# Editing a minibinder against an Alteromonadaceae response regulator

The target is a response regulator transcription factor from Alteromonadaceae, or possibly one domain of it.

Target sequence: MRILLVDDDPTIIEVFEMHIQHYYKDCFICSATNGIEALEMCRDNTFDLVLTDGKMPKMDGVELSKELKEINYSGVIILLTGYHEMNDGSNLEEFGIAKVLLKPVKLEDVRACIDLVRDKLSSNRQN

Starting binder: PPSRRARRRARRPRRRRLRHMTEPELPRALQELLVALYENPDSEELEDTAADLREAFDEFDNQ

Structure prediction before any mutation:
């Protein structure tokens, strides 16, 4: 399973890496510090899960999600936000966002998201 | 406060505790670090804590 972590704070990326690697020994993890870098990586790589912060310099997480939806990216997009940025009638599906996790993020909820994506991949892998 | 010599003798017991933490303590410490990082971005102290936790996770996972 291939995961992209997108956050402008590299120490937060490291925390997610430590957590995921501890519970999932077979996950391949890449990181990006902004939406533009993340979009370029997604064009060059197939990630099964993109875990993105909502607020980042250059391109934020919502903008990144919309760009990925426009190219029919196959990865599941999960947004981390400080509060209900999407609460004012925003449609997550319209933006290509599968789920929102509210900050402070519970690492157990990150695992739940990973488990759901792994189950989806197992269903799609006929071989 | 105690003299500088008394502090030097104390020798960072916090780092030893992190390296010796059990499985339930390590994930909890990581969660607490994440919460602190959202409150204090770019903190050198929290970066040092992250480095200590990575060492502890590496030690635990290699047993």
């Amino acid at each position: 399973m291939r995961i992209l972590l997108v956050d402008d704070d590299p120490t937060i990326i490291e925390v997610f890496e430590m957590h995921i690697q501890h519970y999932y020994k077979d996950c391949f993890i890449c990181s990006a510090t902004n939406g533009i870098e993340a979009l370029e990586m997604c064009r060059d790589n197939t990630f099964d899960l993109v875990l993105t912060d909502g607020k980042m310099p250059k391109m934020d997480g919502v903008e990144l999600s919309k760009e990925l939806k426009e190219i029919n990216y196959s990865g599941v997009i999960i947004l981390l936000t400080g509060y209900h940025e999407m609460n004012d009638g925003s449609n997550l599906e319209e933006f290509g966002i599968a789920k929102v996790l509210l900050k402070p993020v519970k690492l157990e909820d990150v695992r739940a998201c990973i488990d759901l994506v792994r189950d989806k991949l197992s269903s799609n892998r006929q071989n | 406060p105690p003299s500088r010599r008394a502090r030097r003798r104390a020798r960072r017991p916090r780092r030893r505790r992190l390296r010796h933490m059990t499985e339930p303590e390590l994930p909890r410490a990581l969660q607490e670090l994440l919460v602190a990082l959202y409150e204090n971005p770019d903190s050198e102290e929290l970066e040092d804590t992250a480095a200590d936790l990575r060492e502890a996770f590496d030690e635990f996972d290699n047993q």

All structures and effects on binding described here are inferred by computation, not measured.

## Variant 1: E23N/Q31M/L37I

What do these edits in binder helix 2 do to the starting design?

Result: The variant ranks far worse, so the start remains the parent, the best design so far. In the parent, binder E23 hydrogen-bonds to target H22, binder Q31 to the backbone of target V105 and L107, and binder L37 rests against target T11 and I12. Methionine cannot replace glutamine's hydrogen bonds, which may matter, but the variant cannot be placed reliably and no single edit can be blamed.

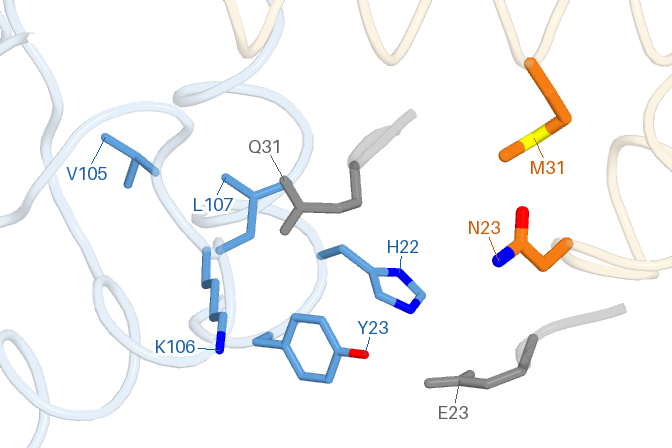
Q31M and E23N overlaid on the parent's pose near target H22, Y23 and V105 to L107, with old side chains gray, new ones orange and target residues blue. These views use one predicted model apiece and draw its polar contacts as dashes; only those that persist from model to model count as bonds in the text.

## Variant 2: E47Q

Does removing this charge from helix 3 matter?

Result: The edit is predicted to be neutral and is not kept. Binder E47 grazes target T11, and the similarly sized glutamine sits more snugly against it without evident gain.

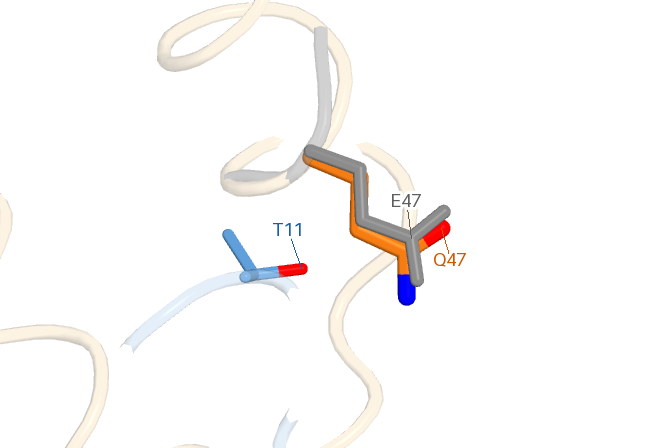
E47Q beside target T11.

## Variant 3: A50L

How does a larger side chain fare here in helix 3?

Result: Predicted binding is weaker, and the parent stays. Binder A50 only brushes target T11, E14 and M18. Leucine presses against them, while binder L53 loses contact with target M18. The added bulk may disturb how the helix sits.

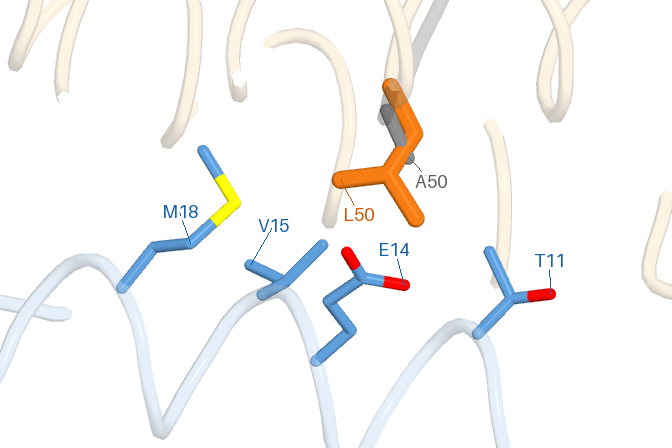
A50L with target T11, E14, V15 and M18.

## Variant 4: L53H

What happens when histidine replaces this helix 3 leucine?

Result: The variant ranks worse and is dropped. Both side chains lie against target M18, so the contacts do not explain the difference.

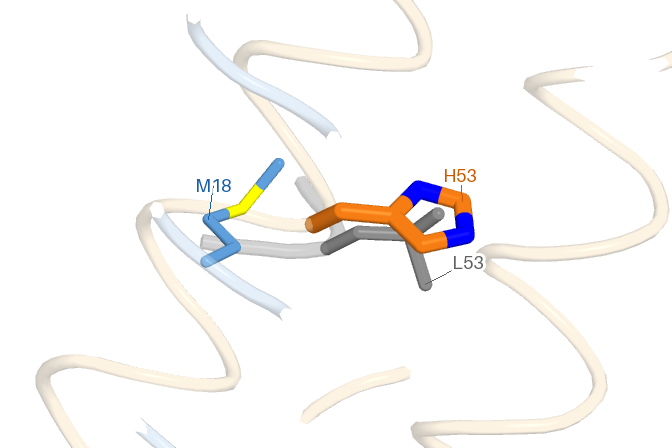
L53H beside target M18.

## Variant 5: E23L/P27Y/L33W

What comes of adding a leucine and aromatic rings to helix 2?

Result: The combination is predicted to be strongly deleterious and is discarded. Binder L23 cannot keep the hydrogen bond to target H22, which also loses touch with binder F60. Binder Y27 retains proline's contact with target Y23 and adds H19, while binder W33 spreads from target V15 to T11 and M18. The rings may crowd this surface, though no edit is isolated.

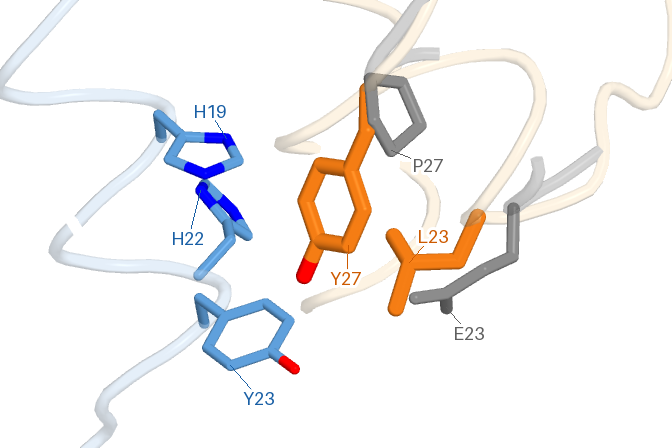
P27Y and E23L near target H19, H22 and Y23.

## Variant 6: D42N/F57M/F60K

What if a loop charge and both helix 3 phenylalanines are replaced?

Result: Predicted binding is about the same, and the parent stands. Binder N42 removes a negative charge near target D9. Binder M57 meets target M18 instead of H22, and binder K60 makes no lasting contact. Target H22 also loses its hydrogen bond with binder D61 but gains contact with binder L26. Gains and losses may cancel, or each may be small.

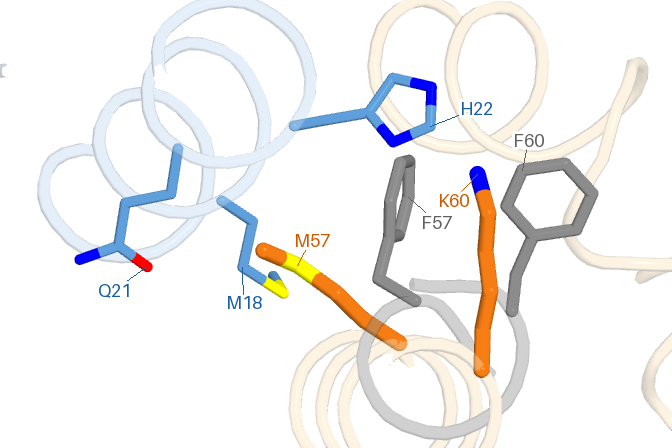
F57M and F60K near target M18, Q21 and H22.

## Variant 7: P27D

How does aspartate compare with proline in helix 2?

Result: The variant ranks better and becomes the parent. Binder D27 still lies against target Y23 and now hydrogen-bonds to it, which proline's side chain cannot do. A carboxylate is a good partner for a tyrosine hydroxyl, so this bond plausibly explains the gain, even as binder L53 eases away from target M18.

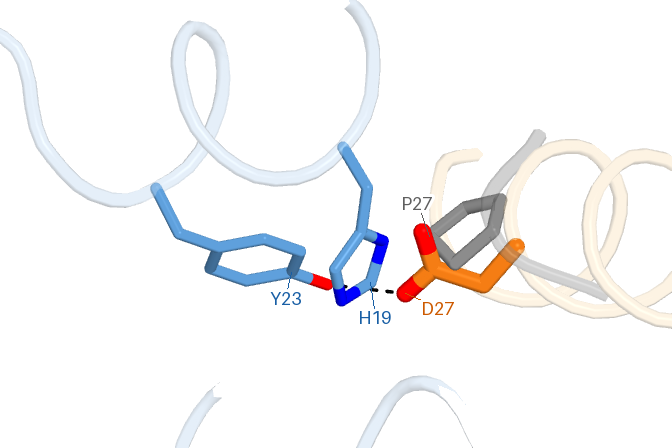
P27D with target H19 and Y23.

## Variant 8: A10M

Does a longer side chain in helix 1 make a difference?

Result: The ranking is essentially unchanged, and the edit is left behind. Neither alanine nor methionine here engages the target consistently.

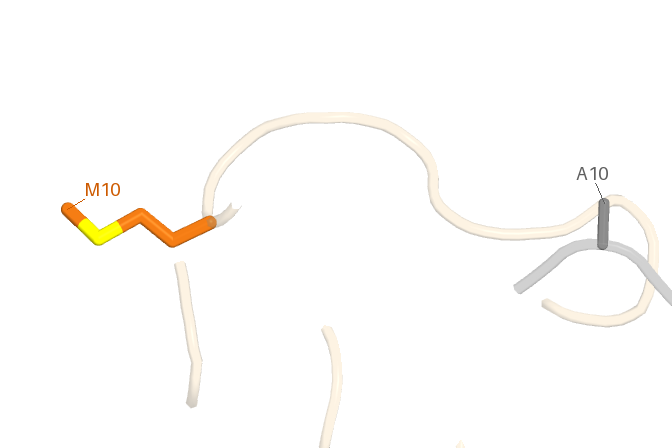
A10M, with the parent overlaid on the new pose and no target residue close enough to draw.

## Variant 9: L30F

What does exchanging this helix 2 leucine for phenylalanine do?

Result: Predicted binding is much weaker, so leucine stays. Binder L30 nestles among target V15, M18, H19 and L107, whereas phenylalanine keeps only M18 and H19. Binder L34 also loses target V15, although binder F57 gains target M18. Both side chains are hydrophobic, which suggests that the ring's size or shape is the problem.

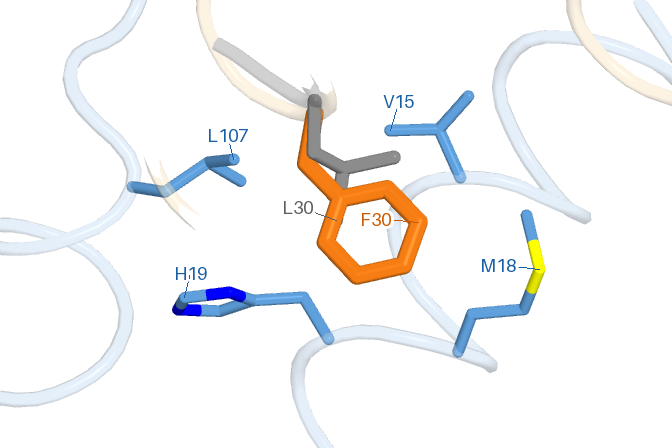
L30F among target V15, M18, H19 and L107.

## Variant 10: D27Y/Q31L/E47K

How do less polar residues in helix 2 combine with a charge reversal in helix 3?

Result: Together they are predicted to be deleterious, and none is kept. Binder Y27 trades the hydrogen bond to target Y23 for one to E108 and leans on target H19 and L107. Binder L31 still touches target L107 but cannot bond to the backbone there or at V105, and binder L34 loses target V105. Binder K47, like the glutamate, merely skims target T11. The lost hydrogen bonds are a plausible but unproven cause.

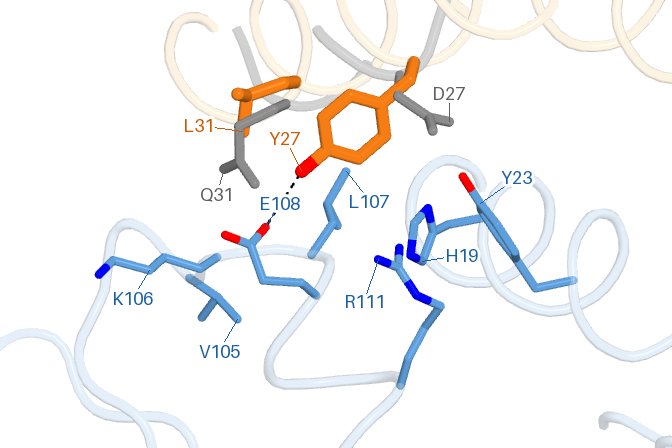
D27Y and Q31L near target H19, Y23, V105, L107 and E108.

## Variant 11: D27S/L33A/D42G

What follows from shrinking residues in helix 2 and the next loop?

Result: The variant ranks far worse and is set aside. In the parent, binder D27 bonds to target Y23, binder L33 covers target V15, and binder D42 has no persistent partner. Trimming the helix residues may remove useful contacts, but the variant's placement is too uncertain to tell.

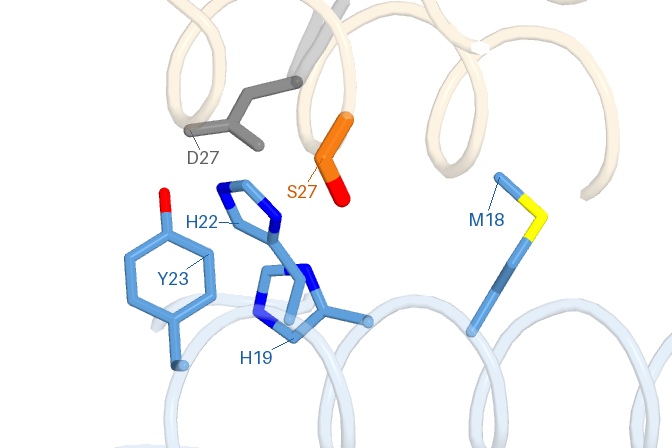
D27S with target M18, H19, H22 and Y23.

## Variant 12: R5A/P13E/E47Q

What happens when E47Q is joined by edits in helix 1?

Result: Predicted binding is stronger, and all three edits pass into the new parent. Binder positions 5 and 13 hold no stable target contact before or after, and position 47 still just grazes target T11. The contacts do not explain the gain. Alanine and the removal of a proline might steady helix 1, and E47Q alone is neutral in variant 2, but no one edit can be credited.

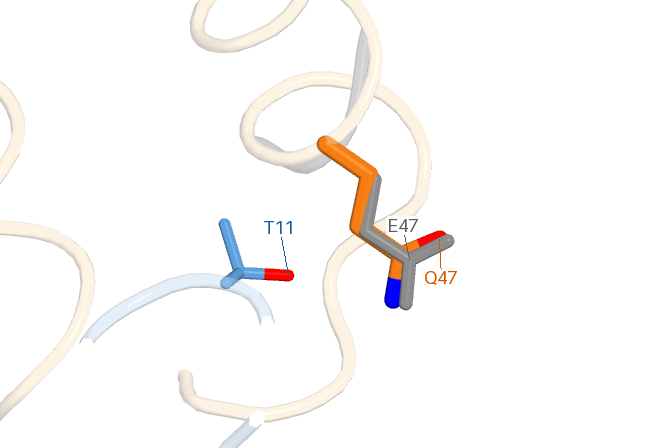
E47Q next to target T11.

## Variant 13: E23I/D27E/L34V

How does helix 2 respond to β-branched residues and a longer acid?

Result: This variant ranks worse, leaving the parent in place. Binder E27 keeps the bond to target Y23, adding contact with H19 and a salt bridge to R111. However, binder I23 gives up the hydrogen bond to target H22, which binder F60 also leaves. Binder L34 spans target I12, V15, F16, V105 and L107, while the shorter valine reaches only L107. These losses may outweigh the new salt bridge.

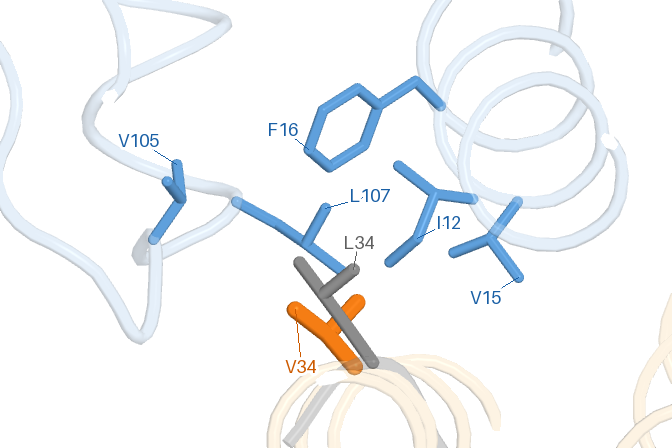
L34V with target I12, V15, F16, V105 and L107.

## Variant 14: L53E

What does a negative charge do at this helix 3 position?

Result: It is predicted to be neutral and is not adopted. In this parent, binder L53 makes only glancing contact with target M18, as does glutamate, so there may be little packing to lose.

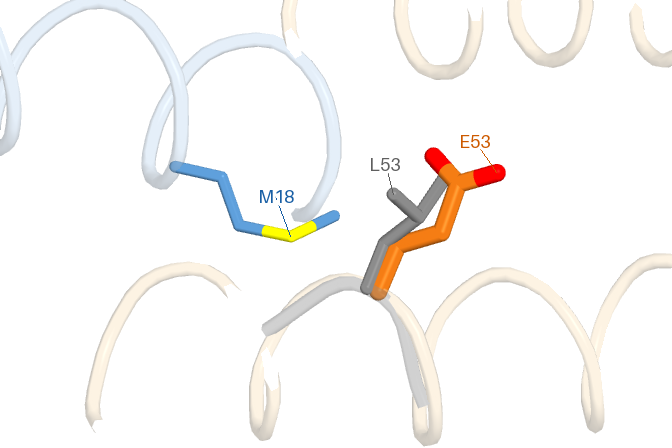
L53E beside target M18.

## Variant 15: R19A/T22N/D42G

Do edits in helix 1 and both connecting loops shift the ranking?

Result: The variant ranks about level with the parent, which is retained. None of these positions holds onto the target in either design. Binder D61 loses its packing against target H22 at no apparent cost.

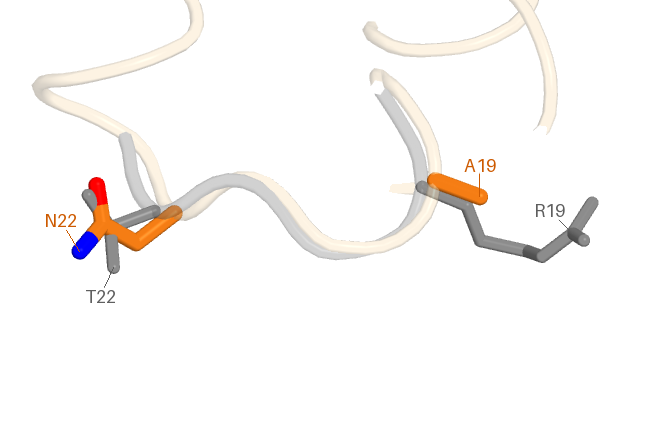
R19A and T22N, with no target residue near enough to draw.

## Variant 16: E44L

What if leucine replaces this glutamate in helix 3?

Result: Predicted binding hardly changes, and the parent is kept. Neither side chain has a regular partner on the target.

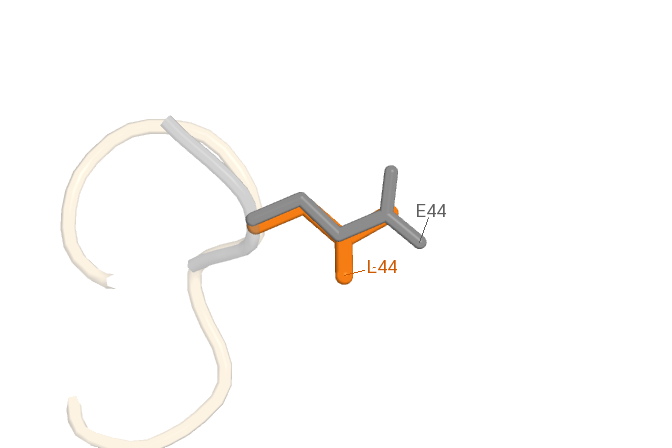
E44L, with no target residue within drawing range.

## The best design: R5A/P13E/P27D/E47Q

Variant 12, which inherits P27D, is the best overall. It ranks far better than the start, and its interface is predicted with confidence.

Final binder: PPSRAARRRARRERRRRLRHMTEPELDRALQELLVALYENPDSEELQDTAADLREAFDEFDNQ

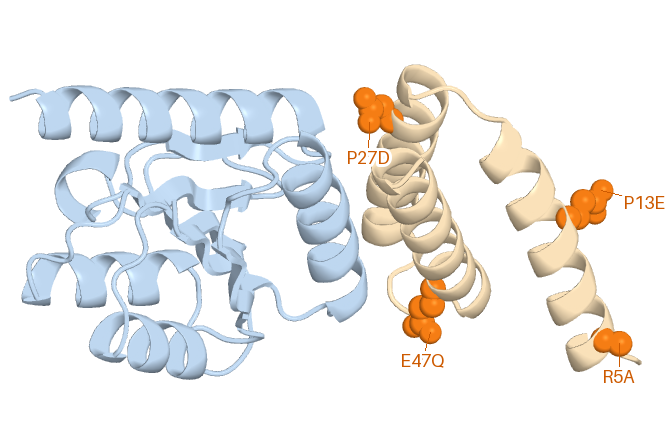
The final complex, with the target pale blue, the binder pale orange and the side chains changed by R5A/P13E/P27D/E47Q as orange spheres.

## What this target wants from a binder

The predictions favor a hydrophobic face on helix 2. Binder L30, L33, L34 and L37 cover the patch around target I12, V15, F16, M18 and L107, and binder V35 and Y38 extend it toward target P104. The case for leucine is clearest at position 30; at 33, 34 and 37 it rests on combined edits.

Around this core, the favored design places polar partners: binder D27 for target Y23, binder E23 for target H22, and binder Q31 for the backbone of target V105 and L107. From helix 3, binder R54 pairs with target E14 and E17, and binder D61 with target K25. Binder F57 and F60 lie against target H22, though they appear replaceable in at least one combination.

The predictions argue against phenylalanine at binder position 30, leucine at 50 and histidine at 53. They also disfavor combinations that reshape the core leucines while giving up helix 2 hydrogen bonds, even when new contacts form elsewhere.